Designing a minibinder against a Bacillaceae flagellar operon protein

The surface this binder covers on its target, a flagellar operon protein from Bacillaceae, is a largely hydrophobic patch of strands bordered by loops and a helix with basic side chains. The binder is a 90-residue miniprotein. All structures and outcomes here come from a structure prediction model, so real binding may differ.

Target sequence: METKIHQYHHPVLPNQQRSQPNVKGNIGFQETLQKVQELQITKHAKERMAQRDINIDENDWNKINTKVSEASKKGVTDSLVLMDQYALIVSNKNKMVVTAMDRTEASSKIFTNINGTILID

Starting binder: PNYLEITIKRYSDDHYILTFSYSNEDLKTTGSYIINIMIVDLNINNYEISHDLRRKRFILEVRGVPMEDAVKHIRERAEEFKAPYRIIRQ

In silico complex, binder last:
Amino acid sequence: METKIHQYHHPVLPNQQRSQPNVKGNIGFQETLQKVQELQITKHAKERMAQRDINIDENDWNKINTKVSEASKKGVTDSLVLMDQYALIVSNKNKMVVTAMDRTEASSKIFTNINGTILID
Amino acid sequence: PNYLEITIKRYSDDHYILTFSYSNEDLKTTGSYIINIMIVDLNINNYEISHDLRRKRFILEVRGVPMEDAVKHIRERAEEFKAPYRIIRQ
Repeated sequence: METKIHQYHHPVLPNQQRSQPNVKGNIGFQETLQKVQELQITKHAKERMAQRDINIDENDWNKINTKVSEASKKGVTDSLVLMDQYALIVSNKNKMVVTAMDRTEASSKIFTNINGTILID
Repeated sequence: PNYLEITIKRYSDDHYILTFSYSNEDLKTTGSYIINIMIVDLNINNYEISHDLRRKRFILEVRGVPMEDAVKHIRERAEEFKAPYRIIRQ
């Protein structure tokens, strides 16, 4: 009678934890989830973002991830992502933030091998 | 060749042409990353860039940034991406 507590639905832990992609989603991902759920951020890009005090909130990361995924389905391999304060170069192909900068830095640069542009409000 | 070849034509310590030659899509992608990061990190503002798809090369003429800073950047980024590369000074 003691199992009426649906402890299996609580041992849920074994099965549900095993079926969850915990290996990649949960371990280092707490820090990544605050930035990008599917995009990886290179060590270099992280360092630059920290040096420039570039802070992109979770809502904006979610928008970026969604639009990058949509662009990938349309054949975009490398994107320039423009936001009010920031710009990112993103590899849709490699699911990676290549670099990040202030929006004003971006306005003075010409980048190569970009085949998509994403605007985030 | 299965490496990213970077040739350097030097006019002065801060005026030079970099040619990034690639043989495949992975090296093309890596070459573009190195260039785009370099332009940002070294704050290069006086330059011209073209992409010759037929000859599989990016051509970057730079002014006002020390050449050795660019060379150091190229080495560091290529190693970070684990891309085989060769730098040739002309």

The binder's first helix lays Tyr33, Asn36, Ile37 and Val40 across target Ile89, Met96, Val98, Met101 and Phe111. Binder Asp26 and Asp41 form salt bridges with target Lys93 and Arg48, respectively. Each mutant is compared with the parent sequence, meaning the best design up to that point.

The first mutant is Val40Met/Ile44Glu. Val40 rests against target Arg48, Met101 and Phe111, while Ile44, in the following loop, hydrogen bonds to target Lys109 through its backbone. What follows for predicted binding is severe impairment. Met40 also reaches target Glu105 and Lys109, Glu44 trades its hydrogen bond for contact with target Ser108, and binder Asn36 and Ile37 lose some packing. The longer methionine may displace the helix, though either change could be responsible.

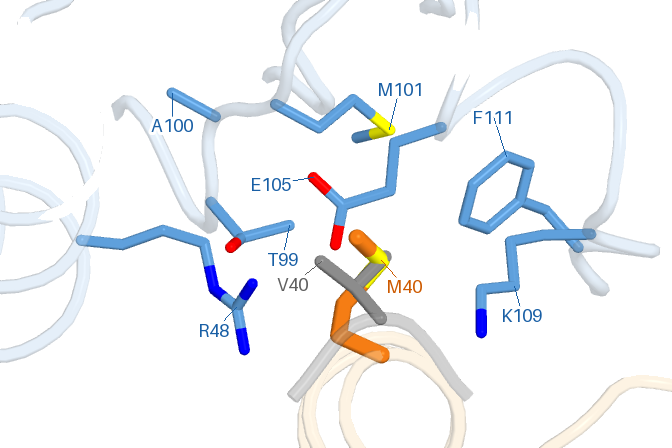
Val40Met among target residues including Arg48, Met101 and Phe111, with the old side chain gray, the new one orange and the target's residues blue. In every panel, a dashed line is a polar contact in that particular model; the text counts only contacts that most of the models share.

Thr29Ser removes a methyl group from a first-helix residue that hydrogen bonds to target Lys93. In silico, it should raise affinity. Ser29 only grazes target Lys93 and Asn113, but the backbone of binder Glu25 now bonds to Lys93, perhaps because the smaller side chain lets this end of the helix settle differently. This mutant becomes the parent sequence.

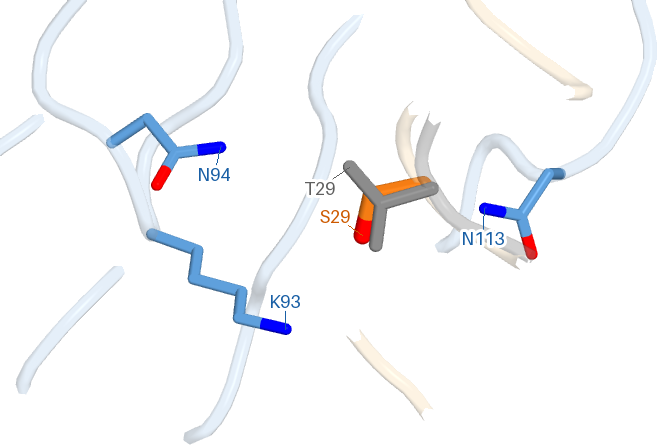
Thr29Ser with target Lys93, Asn94 and Asn113.

Asn36Leu alters a residue in the same helix that packs against target Ile89 and Phe111 and hydrogen bonds to the backbone of target Thr112. Here's the takeaway: predicted binding deteriorates sharply. The binder can no longer be placed reliably, so its new contacts are unknown. Leucine is close to asparagine in size but has no amide, which suggests that polar bonding matters even among these hydrophobic neighbors.

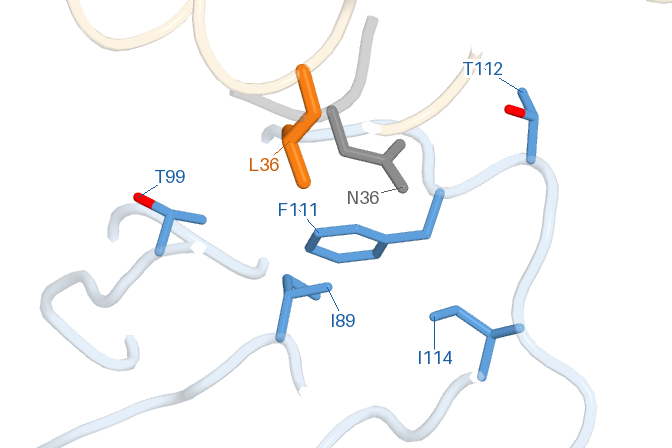
Asn36Leu near target Ile89, Phe111 and Thr112.

Asn45Gln/Arg77Glu lengthens a loop residue that hydrogen bonds to target Lys109 and reverses the charge of a second-helix residue that now just brushes target His44. Introduced into the parent sequence, the pair produces essentially no net change in modelled binding. Gln45 loses its hydrogen bond, while Glu77 packs against His44 and gains one there. The two effects may cancel, and neither change is kept.

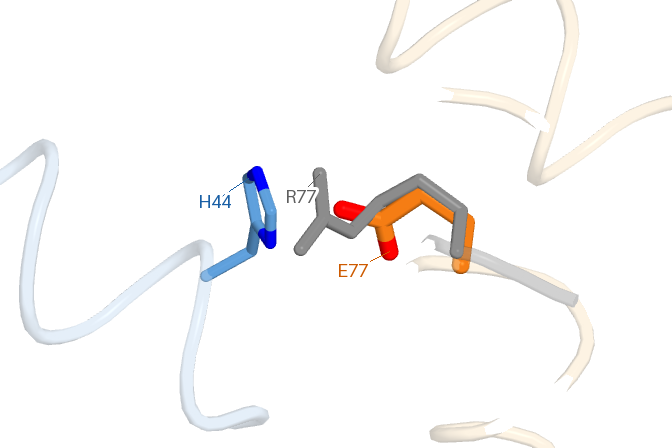
Arg77Glu beside target His44.

Met67Val changes a second-helix residue with no consistent target contact. With it in place, the target is expected to be engaged about as well as by the parent sequence. Valine makes no lasting contact either, which probably explains the indifference. The parent keeps methionine.

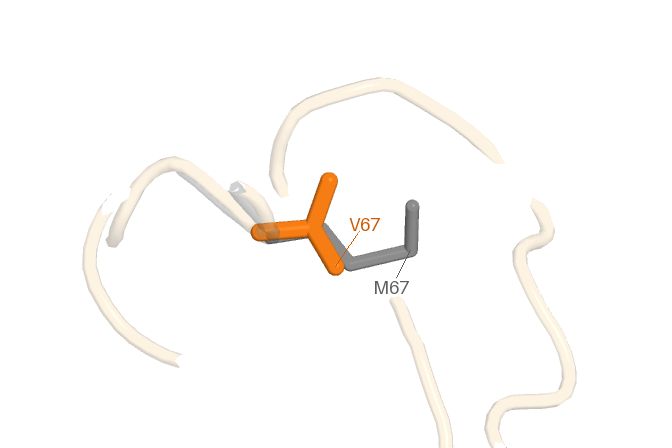
Met67Val, with no target residue near enough to draw.

Next the binder is changed by Glu25Lys/Tyr47Leu. Glu25 uses its backbone to bond to target Lys93, and Tyr47, on the third strand, hydrogen bonds to the backbone of target Ile110. The predicted consequence is impaired binding. Lys25 retains the backbone bond, but Leu47 hardly reaches Ile110. In the nearby binder loop, Ile44 lets go of target Lys109 as Asn45 bonds to target Ser108. Losing tyrosine's reach and hydroxyl is a plausible cause, although a lysine near Lys93 could also be unfavorable.

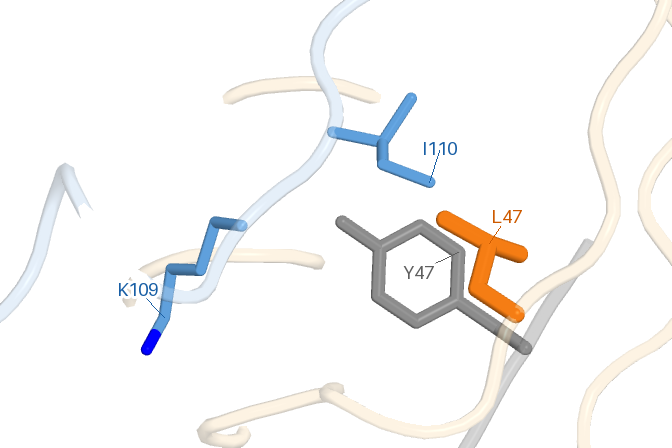
Tyr47Leu with target Lys109 and Ile110.

Glu25Phe/Ile39Leu revisits the residue bonded to target Lys93 and reshapes a first-helix side chain lying against target Lys109. By computation, this should lower affinity. Phe25 packs against target Thr77 and Lys93 without the backbone bond, Leu39 still meets Lys109, and binder Ile44 again loses its bond to that lysine. The added packing apparently does not repay the lost hydrogen bonds.

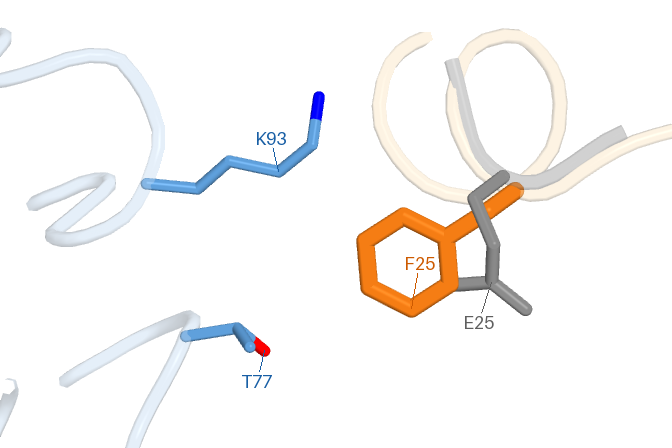
Glu25Phe with target Thr77 and Lys93.

Phe81Val shrinks a second-helix residue that leans on target Met96. The takeaway is that computed binding deteriorates badly. Val81 has no steady hold on the target, and binder Tyr33 loses both its hydrogen bond and its packing with target Ser91. The Glu25 backbone bond also goes, though binder Arg77 engages target His44. Since Phe81 and Tyr33 both touch Met96, the phenyl ring may help position the tyrosine.

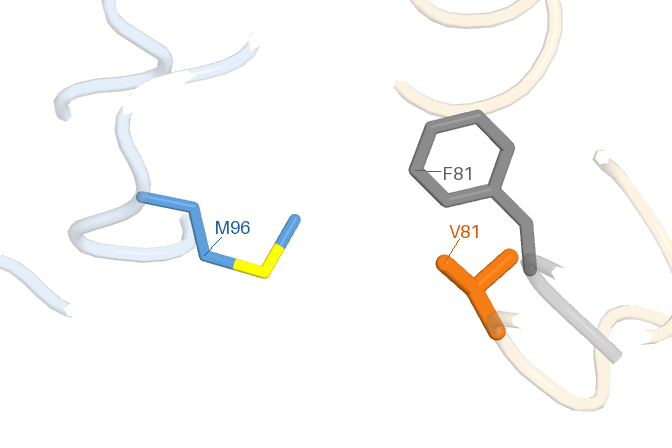
Phe81Val beside target Met96.

Ile39Ala/Glu80Phe trims the side chain resting on target Lys109 and replaces a second-helix acid that skims target Lys43 and His44. In the parent sequence, these changes produce a large loss in predicted binding. Ala39 scarcely meets Lys109, and Phe80 lies against target Thr42. A few contacts appear elsewhere, but binder Asn36 and Ile37 lose their packing with target Ile89 and Thr99. The central helix seems less well seated, and the blame cannot be divided between the changes.

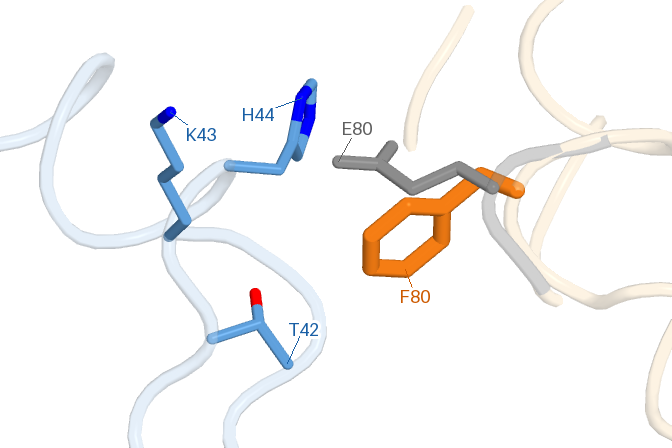
Glu80Phe with target Thr42, Lys43 and His44.

Val40Phe enlarges the residue nestled among target Arg48, Met101 and Phe111, this time on its own. With it in place, the modelled binder engages the target far worse than the parent does. The ring keeps Met101 and Phe111 but leaves Arg48, reaching target Glu105, Ala106 and Lys109 instead. Touching more residues need not mean fitting better: as the methionine mutant also suggests, this site probably suits a compact side chain.

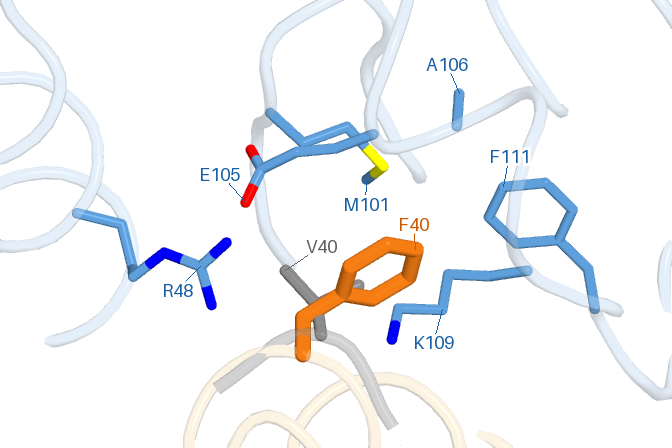
Val40Phe among target Arg48, Met101, Glu105, Ala106, Lys109 and Phe111.

The binder is then changed by Glu80Lys, at the acid in light contact with target Lys43 and His44. What follows is a large impairment of predicted binding. Lys80 finds no regular partner, the Glu25 backbone bond disappears, and binder Ile39 gains contact with target Phe111. These contacts explain little of so large an effect. Electrostatics may, since this target helix carries Lys43 and Arg48 and should prefer an acidic neighbor.

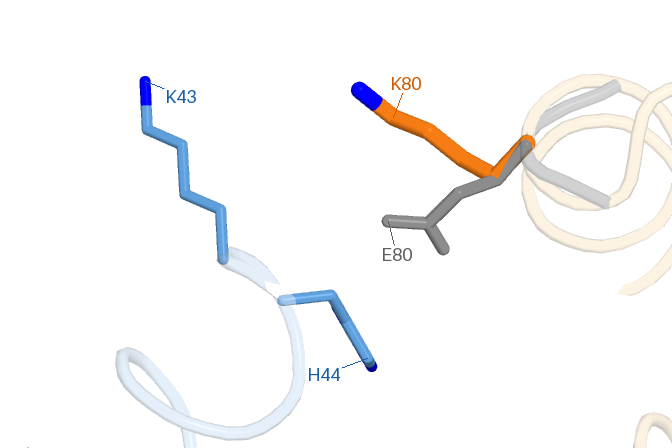
Glu80Lys with target Lys43 and His44.

Ser32Lys/Phe58Tyr changes two residues facing one target loop. Ser32, in the first helix, hydrogen bonds to target Asn113, and Phe58, on the fourth strand, covers target Thr112 and Asn113. In silico, the pair should lower affinity greatly. No dependable arrangement of the complex emerges. Both replacements are larger, so crowding is possible, but there are no contacts to confirm it.

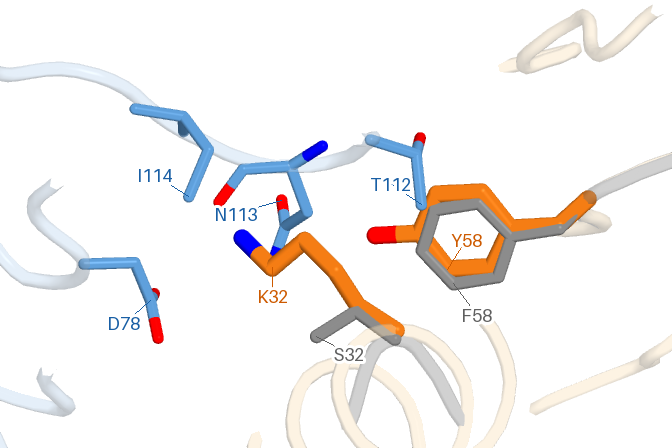
Ser32Lys/Phe58Tyr laid onto the earlier design's pose, with target Asp78, Thr112, Asn113 and Ile114.

Tyr33Asp/Val40Ile replaces a ring that hydrogen bonds to target Ser91 and Asn94 and packs against Ser91, Met96 and Val98. It also adds a carbon to the valine beside target Met101 and Phe111. Here the takeaway is a steep deterioration in expected binding. Asp33 retains only the Val98 packing and sits near the like charge of target Asp78, while binder Phe81 loses Met96. Ile40 keeps valine's contacts and adds others, including a backbone bond to target Arg48. Lost ring packing and charge repulsion are likely causes, though extra bulk at position 40 may contribute.

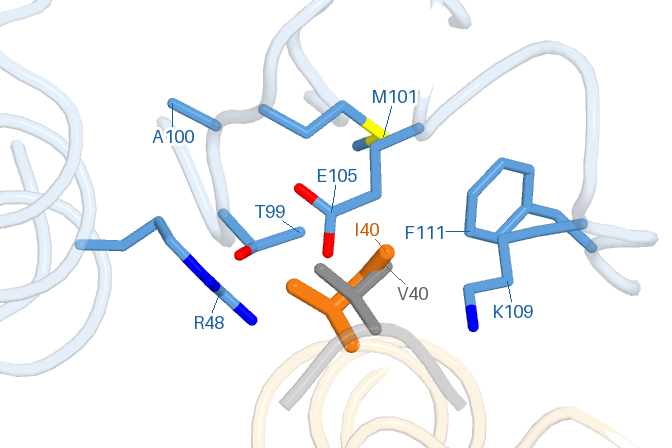
Val40Ile near target Arg48, Met101, Glu105, Lys109 and Phe111.

Asn36Tyr puts a large polar ring where asparagine meets target Ile89, Phe111 and the Thr112 backbone. Introduced into the parent sequence, it produces a heavy loss in computed binding. Tyr36 keeps those partners and adds target Asn113 and Ile114. However, binder Ile37, Val40 and Phe58 lose contact with target Thr99, Phe111 and Thr112, respectively. Taken with the leucine result, this suggests that position 36 needs to be both small and able to hydrogen bond.

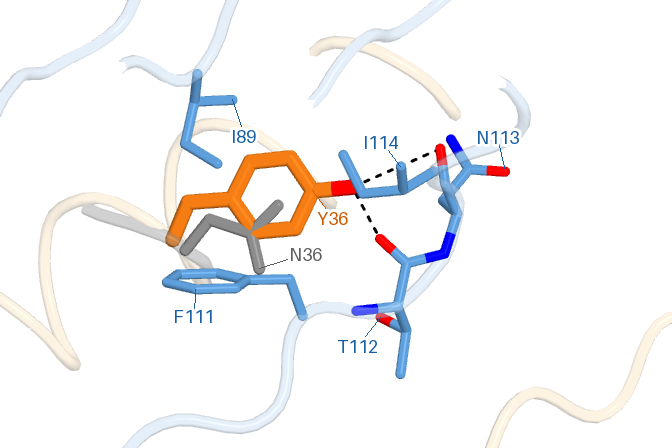
Asn36Tyr with target Ile89, Phe111, Thr112, Asn113 and Ile114.

Lys28Glu/Ile35Arg affects two first-helix residues: Lys28 grazes target Asn113, and Ile35 sits against target Thr112. With both changes in place, the target is predicted to be engaged far worse than by the parent. The resulting complex is too uncertain to read contacts from. A long, charged arginine may fit poorly where isoleucine packs, but the charge reversal could matter too.

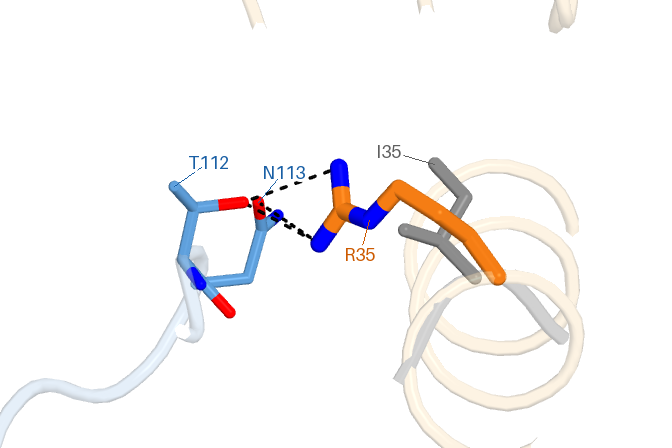
Ile35Arg with target Thr112 and Asn113.

Tyr33Trp/Arg77Met enlarges the ring that contacts target Ser91, Asn94, Met96 and Val98, and removes the positive charge just within reach of target His44. What follows for predicted binding is enhancement. Trp33 packs against all of tyrosine's partners and hydrogen bonds to target Asp78 in place of Ser91 and Asn94. Met77 settles against His44, and binder Ile39 gains target Phe111. In exchange, the backbone bonds from binder Glu25 and Ile44 go, as does Val40's contact with target Arg48. The indole plausibly offers broader cover and a donor for Asp78, while methionine may suit the basic helix better than arginine. Neither is tested alone, and both are kept.

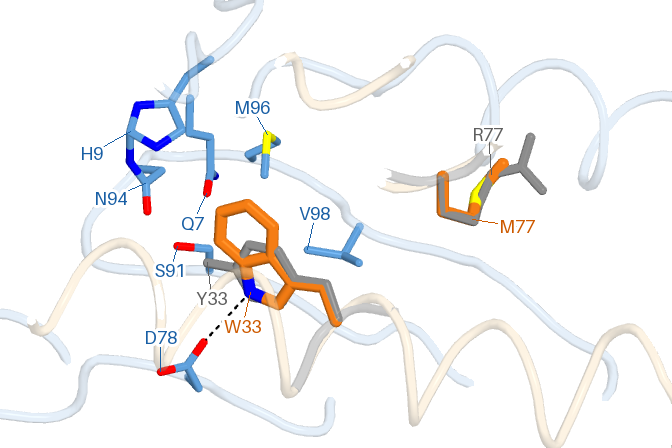
Tyr33Trp/Arg77Met, with the old binder laid onto the new pose and target residues including Asp78, Ser91, Asn94, Met96 and Val98.

The best design overall is Thr29Ser/Tyr33Trp/Arg77Met. It is predicted to bind far better than the starting binder, and its interface is modelled with confidence.

Final binder: PNYLEITIKRYSDDHYILTFSYSNEDLKSTGSWIINIMIVDLNINNYEISHDLRRKRFILEVRGVPMEDAVKHIREMAEEFKAPYRIIRQ

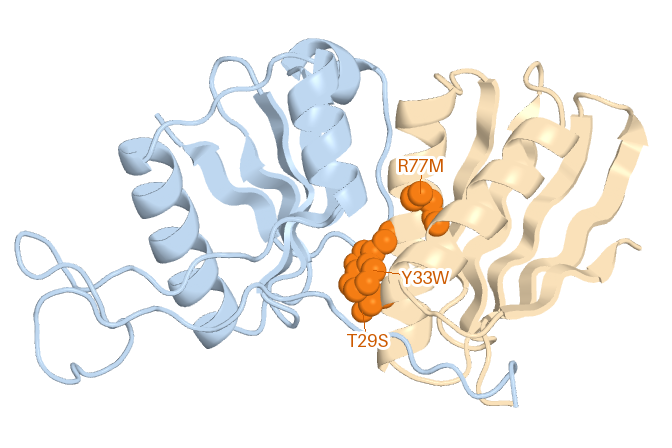
The whole final complex, with the target pale blue, the binder pale orange and the side chains that differ from the start as orange spheres.

For this target, the predictions favor an interface carried by the binder's first helix. They prefer a large aromatic hydrogen bond donor at position 33, a small amide at 36 and a compact valine at 40, with serine over threonine at 29. The best design also retains isoleucines at 35, 37 and 39 and the salt bridges from Asp26 and Asp41, although none of these is tested individually.

Around that helix, the predictions favor Phe81 against target Met96 and an acid at position 80 near the target's basic helix. Paired changes give less certain support for Ser32, Tyr47, Phe58 and Met77. They argue against added bulk at 36 or 40, a purely hydrophobic residue at 36, a smaller side chain at 81, a positive charge at 80 and, probably, an acid at 33 facing target Asp78.